The starting design is a 79-residue minibinder modelled against an AraC family transcriptional regulator (arabinose operon regulatory protein) from Eubacteriales. It sits with its third strand paired along a strand of the target.

Target sequence: MIQILKGGCRTRHPSTFFMSRPEGLMHYVILITKSKGIFHIGDKEYTVAPNHAILVKPQTPYSYSNPEGNYSDDWLHFSITGSIYLKEIQSIANTPFPIDNPESLTFFIQQLLWENSYTQLEEYRNQNIDALFSVLLHHLLSAYKNREQQKKSLPFQNELQSLRLELQNSVTSKHLIKEEAKKLDISESYFQHLYTALFGISFQKDFIRMRVEYAKHLIRTSNLTLEQISEICGYASEVHFYRQFKQIAGITPAIYRNKP

Starting binder: MEISSSAELARVLLSGKWRFIAANRDVAQYAEGDKVYFFADPDDPDPVKDLSATLDGDILRIEFRRNNETIWLVLRRIK

Modelled complex:
Amino acid sequence: MIQILKGGCRTRHPSTFFMSRPEGLMHYVILITKSKGIFHIGDKEYTVAPNHAILVKPQTPYSYSNPEGNYSDDWLHFSITGSIYLKEIQSIANTPFPIDNPESLTFFIQQLLWENSYTQLEEYRNQNIDALFSVLLHHLLSAYKNREQQKKSLPFQNELQSLRLELQNSVTSKHLIKEEAKKLDISESYFQHLYTALFGISFQKDFIRMRVEYAKHLIRTSNLTLEQISEICGYASEVHFYRQFKQIAGITPAIYRNKP
Amino acid sequence: MEISSSAELARVLLSGKWRFIAANRDVAQYAEGDKVYFFADPDDPDPVKDLSATLDGDILRIEFRRNNETIWLVLRRIK
């Protein structure tokens, strides 16, 4: 059973800050760096970049600071009753490793703290904590397994991944490559290069694909007219809608609707 | 050099960059304004008593008491 003891997200400390546990703790600690940090863990020293995970086992001496500037992290203190996850935790413990989606880890730590503090019914609180911790751990295990590939990640990878998820929920709106590139302070050409390298499809074609997939869903699940569906999918012209639908689906929306 | 006030210690810490070297007990520290804050026991933050420090070259040794225990820590100035 996992017991959440305490934690925090996006904690900031001035450059004069340090933390020292000369004999470690009687429980586990997860740290997700958001700044540089100098870590001592056991008898080893690490200069840790932002967006790294550190899981510290019980009774492991550790300390950390950032003399060059502010130190910032997400942090979680927890204990384990019994033997659940012990092999998995042992495999990644006490050595920093890069992570590829720090916002996801921050989210799960936030939810663990919320459930621990506010879920009134103990049975559901315990089940929700177990489920959320399992997902958090799986993300950490995956990041550790892929840690050598992550050293070669593309610039803006997390921002582009988040954008792609947002696009799927925003098919009605315009999404211009010019505006998206401007948000990242890069050229349209460079944006397109990064997007294609990461997802294997151009930005514009990917968005058209998303609109068509949503149109297919509306055709199958509603009695809306094809004109209404084109408007919902953000098309100013039903003719343009038919063309893009056929380009992606291979058949017109009318034919698609009449298929069994 | 002998330091016996939080304000003087804060000035020393804020005027340089310091690397943590060692401590005998759990401790966290930071300096802000004219005060140094210590968390000798983060779950039971008793007042820090008998604060003293010595600066000998680049080595800063800080001591204080909490309950019946003397807490010490050592920092080194870096460029």

Binder residues Val27 and Gln29 make backbone hydrogen bonds to the target's Ser20 and Phe18, while the binder's Phe20, Leu73 and Leu75 gather around that Phe18. Salt bridges join binder Lys17, Arg19 and Asp26 to target Glu68, Glu45 and Arg21, respectively.

Every structure and effect here is a computed prediction, not a measurement. All mutations are in the binder, and each mutant is built on the best design so far, the incumbent.

## Leu13Met and Leu75Phe

Leu13, in the first helix, grazes target Thr16, and Leu75, on strand 7, rests against target Phe18. If Leu13Met and Leu75Phe were made, would predicted binding suffer?

Result: Yes, it would suffer badly. Both new residues keep the same partners, so the contacts don't explain the drop, and neither mutation can be blamed alone.

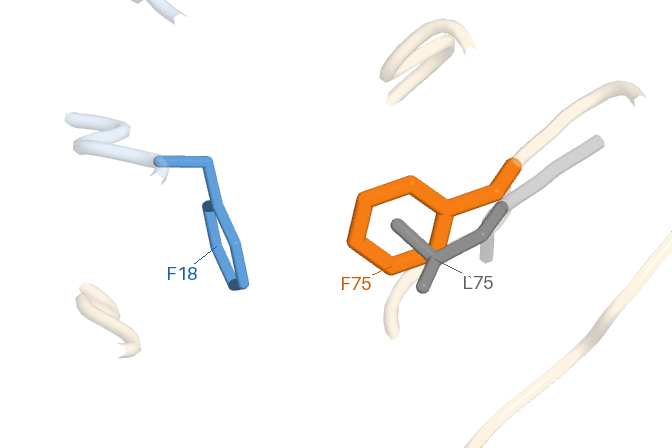
Leu75Phe beside target Phe18, with the old side chain in gray, the new one in orange and the target in blue. In every panel, a dashed line is a polar contact in that particular model; the text counts only contacts that most of the models share.

## Asn24Phe

Asn24 sits in a loop, just brushing target Pro22. Does Asn24Phe reduce predicted binding?

Result: Yes, sharply. The mutant cannot be placed reliably on the target. Perhaps this loop needs a small, polar residue to keep its shape.

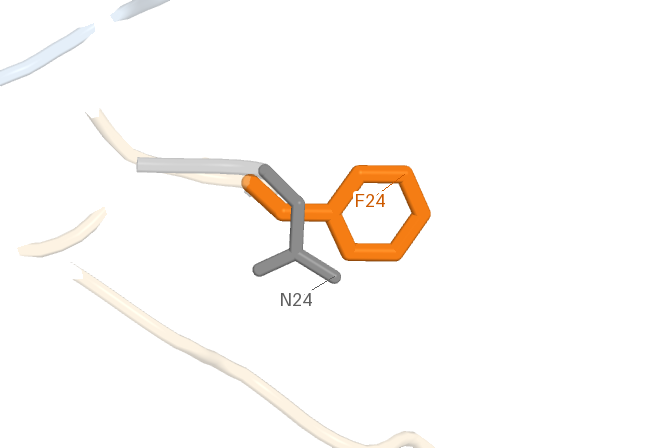
Asn24Phe, with no target residue near enough to draw.

## Ala31His

Ala31, on strand 3, touches target Thr16 and hydrogen-bonds to it through the backbone. Is Ala31His expected to be a stronger or weaker binder than the incumbent?

Result: Weaker. His31 still hydrogen-bonds to target Thr16 and also reaches target Pro14, while binder Gln29 gains a hydrogen bond to the backbone of that same threonine. The added contacts leave the loss unexplained.

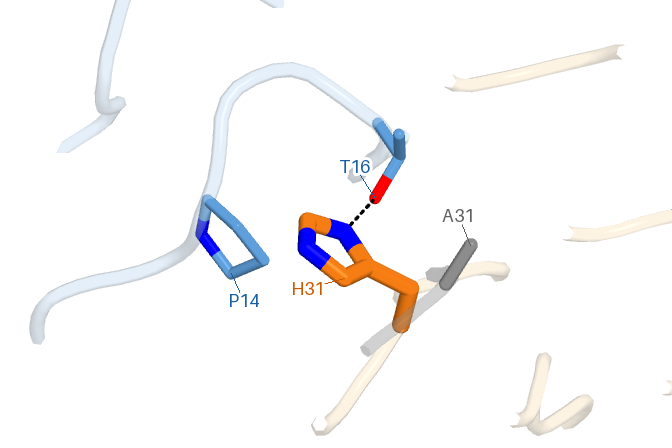
Ala31His with target Pro14 and Thr16.

## Val27Leu and Ala31Pro

Val27 pairs its backbone with target Ser20, and Ala31 bonds to target Thr16. Do Val27Leu and Ala31Pro improve the modelled fit at the interface?

Result: No, predicted binding is far worse, and no dependable binding position emerges. Proline lacks a backbone NH and may disrupt the strand, though the leucine could also contribute.

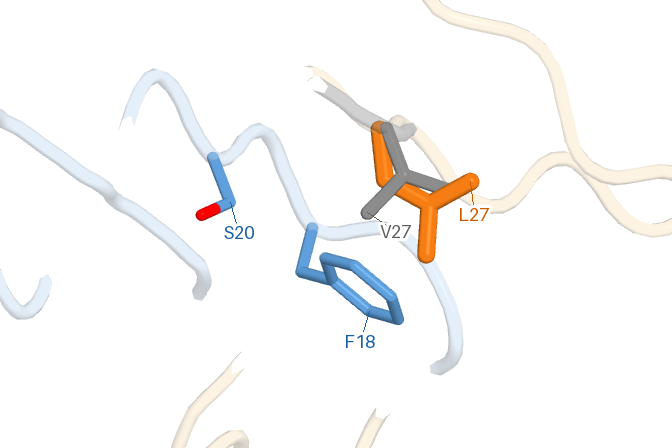
Val27Leu with target Phe18 and Ser20.

## Gln29Tyr

Gln29 lies against target Phe18, their backbones hydrogen-bonded. Is Gln29Tyr predicted to be the better binder?

Result: No, it is predicted to be much worse. Tyr29 keeps both interactions, but binder Leu75 loses touch with target Phe18, and the bridge from binder Lys17 to target Glu68 breaks. A bulky ring here may crowd its neighbors out of position.

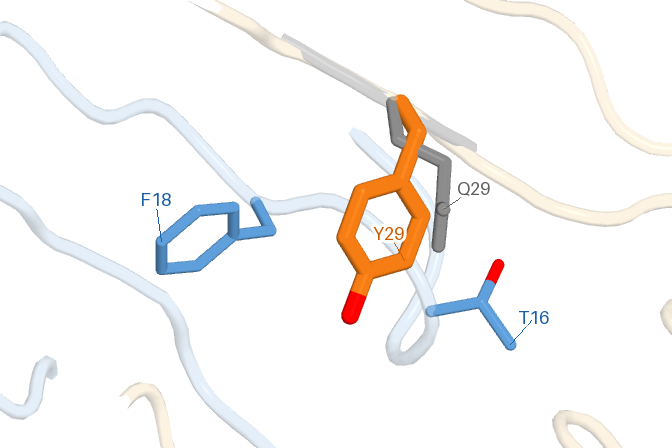
Gln29Tyr with target Thr16 and Phe18.

## Arg19Asn and Ala31Ser

Arg19, on strand 2, forms a salt bridge with target Glu45, while Ala31 meets target Thr16. Is predicted binding gained or reduced with Arg19Asn and Ala31Ser?

Result: Greatly reduced. The short, neutral Asn19 loses the bridge and only skims target Pro67. Ser31 and binder Gln29 both hydrogen-bond to target Thr16, and target Pro14 now touches the serine instead of binder Tyr30. The lost charge pair is a plausible cause, but the two mutations cannot be separated.

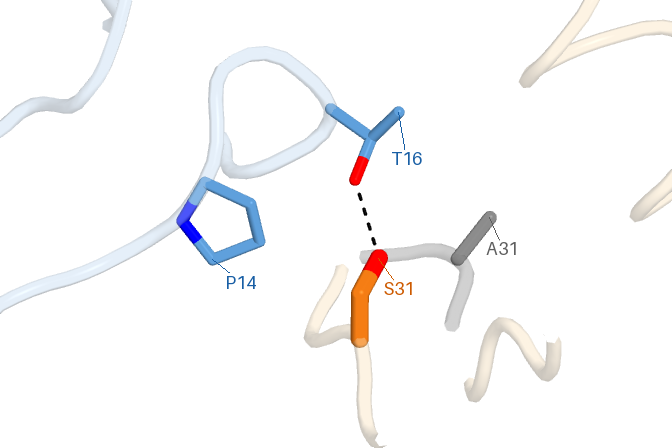
Ala31Ser with target Pro14 and Thr16.

## Tyr30His

Tyr30, on strand 3, leans on Pro14 and Phe17 in a target loop. Would predicted binding suffer with Tyr30His?

Result: Yes, it would. His30 reaches the same residues, but its smaller, more polar ring probably suits this nonpolar patch less well.

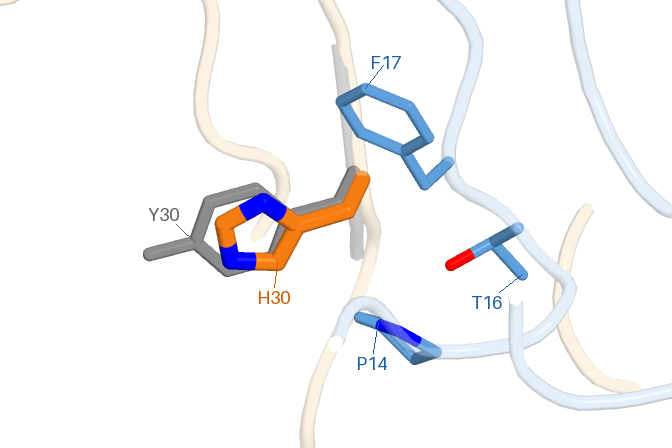
Tyr30His with target Pro14, Thr16 and Phe17.

## Ala28Gly and Gln29Met

On strand 3, Ala28 contacts target Met19 and Gln29 contacts target Phe18. Do Ala28Gly and Gln29Met reduce predicted binding?

Result: No, they increase it, and this mutant becomes the incumbent. Met29 keeps the backbone bond and the contact with target Phe18. Gly28 only grazes the target's Phe18 and Met19, and binder Phe39 now settles against the latter. Glycine may make room for that ring while methionine offers a flexible, nonpolar surface, but neither earns the credit alone.

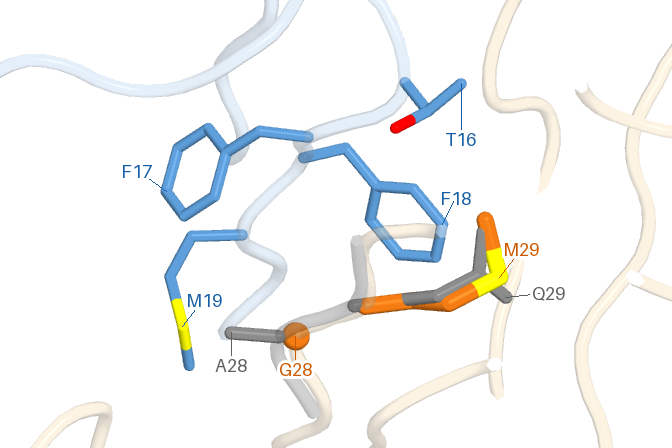
Ala28Gly and Gln29Met with target Thr16, Phe17, Phe18 and Met19.

## Val27Ile and Met29Phe

Val27 and Met29 pair with the target backbone at Ser20 and Phe18. With Val27Ile and Met29Phe, is the binder predicted to be stronger or weaker than the incumbent?

Result: Far weaker. Both backbone bonds survive and binder Pro42 reaches target Met19, but binder Leu73 loses target Phe18. This echoes the tyrosine at position 29 and again suggests crowding by a ring, although Ile27 may share the blame.

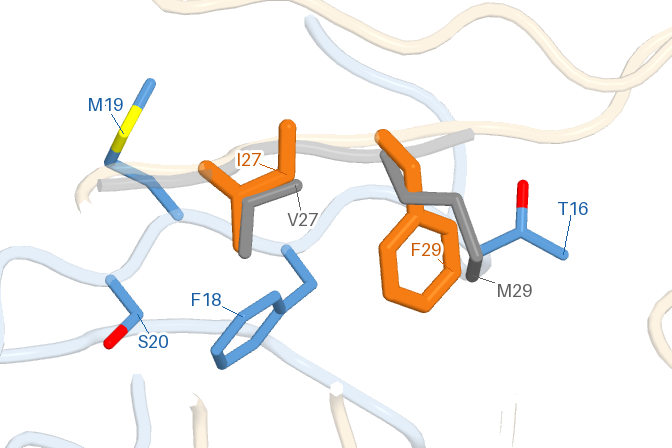
Val27Ile and Met29Phe with target Thr16, Phe18, Met19 and Ser20.

## Leu14Met

Leu14, in the first helix, makes only glancing contact with target Thr16. Does Leu14Met improve the modelled fit?

Result: No, predicted binding is essentially unchanged, and the incumbent stays. Met14 is just as peripheral, which probably explains the tolerance. A new contact between binder Pro42 and target Met19 brings no evident benefit.

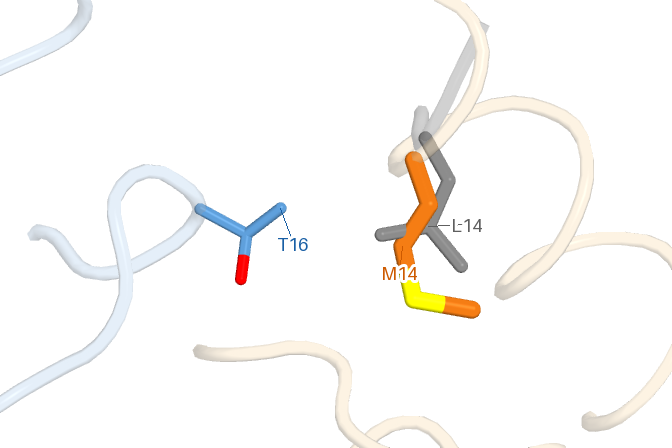
Leu14Met with target Thr16.

## Phe39Glu and Leu73Phe

Phe39, on strand 4, lies against target Phe17 and Met19, and Leu73, on strand 7, against target Phe18. Are Phe39Glu and Leu73Phe predicted to make a better binder?

Result: No, only a comparable one, so neither is kept. Glu39 merely brushes target His13, Phe17 and Met19. Phe73 still meets target Phe18, now joined by binder Val27. Both changes may be tolerated, or a gain may offset a loss.

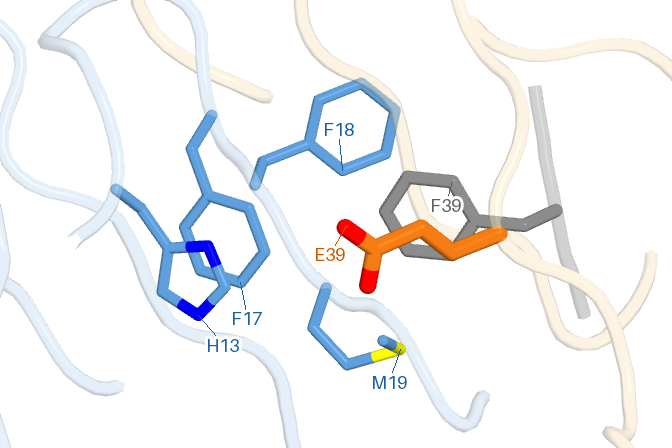
Phe39Glu with target His13, Phe17, Phe18 and Met19.

## Leu73Val

Leu73 belongs to the nonpolar cluster around target Phe18. Is predicted binding gained or reduced with Leu73Val?

Result: Gained, making this the new incumbent. Val73 still touches target Phe18, while in a binder loop Asp41 gains a salt bridge to target Arg21 and Pro42 meets target Trp75. Valine suits strands, and its shorter side chain may let the binder settle so that this loop engages.

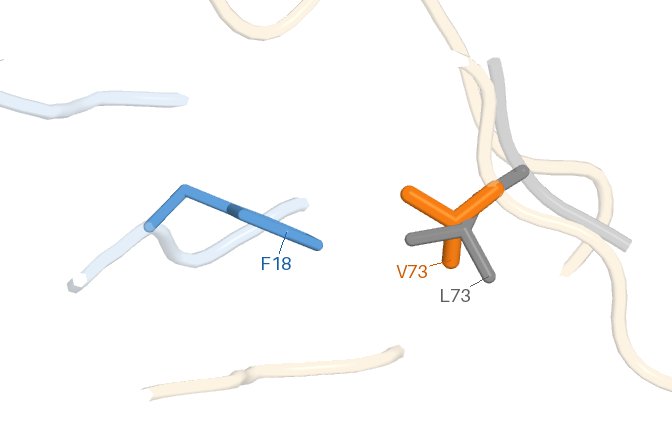
Leu73Val with target Phe18.

## Phe20Leu and Met29Leu

Phe20, on strand 2, spans target Phe18, Ser20 and Ser63, and Met29 also lies on target Phe18. If Phe20Leu and Met29Leu were made, would predicted binding suffer?

Result: Yes. Leu29 keeps the methionine's contacts, but Leu20 falls short of target Ser63. Losing the broad ring may be the cost, or branched leucine may fit position 29 less well.

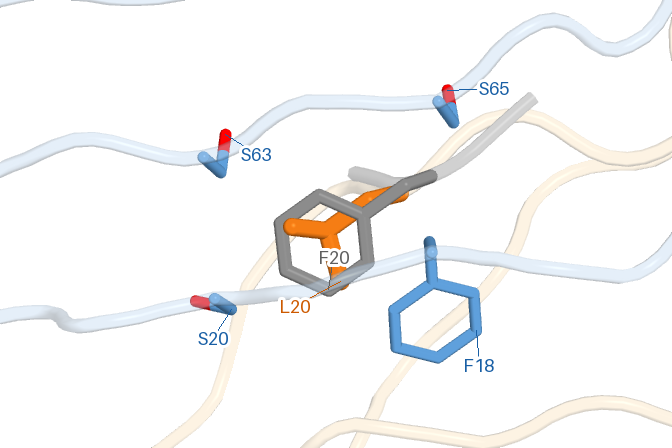
Phe20Leu with target Phe18, Ser20, Ser63 and Ser65.

## Asp26Ser

Asp26, in a loop, sits against target Arg21 and forms a salt bridge with it. Does Asp26Ser reduce predicted binding?

Result: No, binding holds about level in the model, and the incumbent stays. Ser26 hydrogen-bonds to the same arginine, which suggests that a neutral polar partner can suffice.

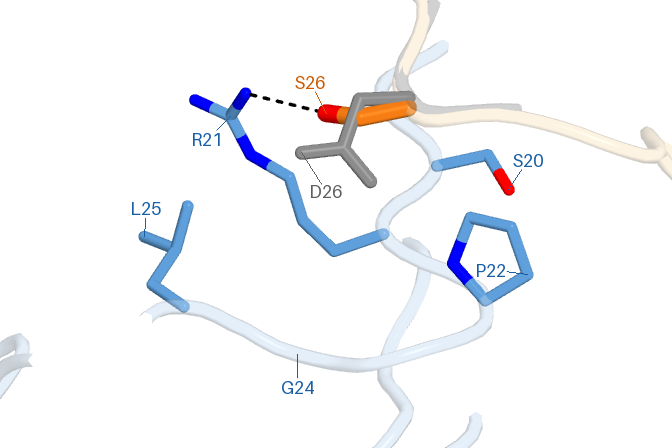
Asp26Ser with target Ser20, Arg21, Pro22, Gly24 and Leu25.

## Ala22Lys

Ala22, on strand 2, has no consistent contact with the target. Is Ala22Lys expected to be a stronger or weaker binder than the incumbent?

Result: Neither. It is about on par and is not kept. Lys22 finds no lasting partner either, the likely reason it matters little. Binder Pro42 loses target Trp75 at no clear cost.

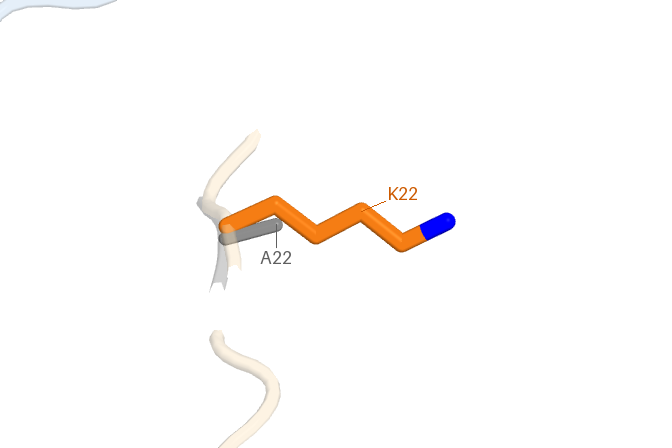
Ala22Lys, with no target residue near enough to draw.

## What this target wants

The best design carries Ala28Gly, Gln29Met and Leu73Val. Its interface is confidently modelled, and it is predicted to bind far better than the starting design.

Final binder: MEISSSAELARVLLSGKWRFIAANRDVGMYAEGDKVYFFADPDDPDPVKDLSATLDGDILRIEFRRNNETIWVVLRRIK

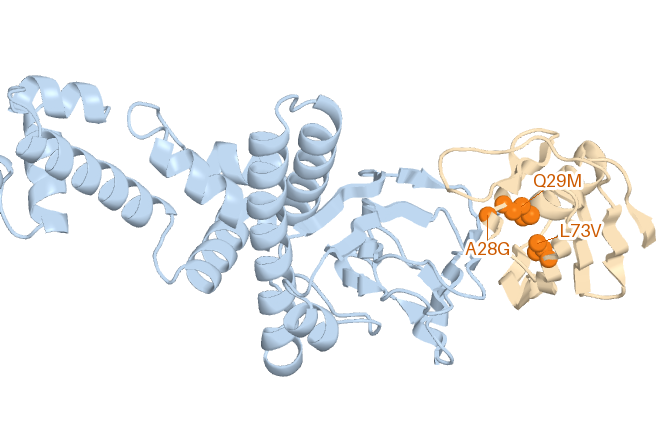
The final complex, with the target in pale blue, the binder in pale orange and the side chains that differ from the start as orange spheres.

The predictions favor a binder strand that pairs with the target's Ser20 and Phe18 through positions 27 and 29, with well-fitted nonpolar side chains around that Phe18. The best combination tried on the binder is an aromatic Phe20, a flexible Met29 beside Gly28, a compact Val73 and Leu75. Facing the target's Pro14 to Phe17 loop, they prefer the binder's Tyr30 and small Ala31 to histidine at either spot.

Among polar contacts, they favor keeping binder Arg19 opposite target Glu45, though its only replacement comes with a second mutation. Target Arg21 accepts aspartate or serine at binder position 26, and in the best design it also meets the binder's Ala40 backbone and Asp41.

The predictions argue against aromatic rings at binder position 29 and phenylalanine at 24. Phenylalanine at 75, leucine at 20, larger side chains at 27, and proline or serine at 31 also look unfavorable, with the caution that each appears only in a double mutant.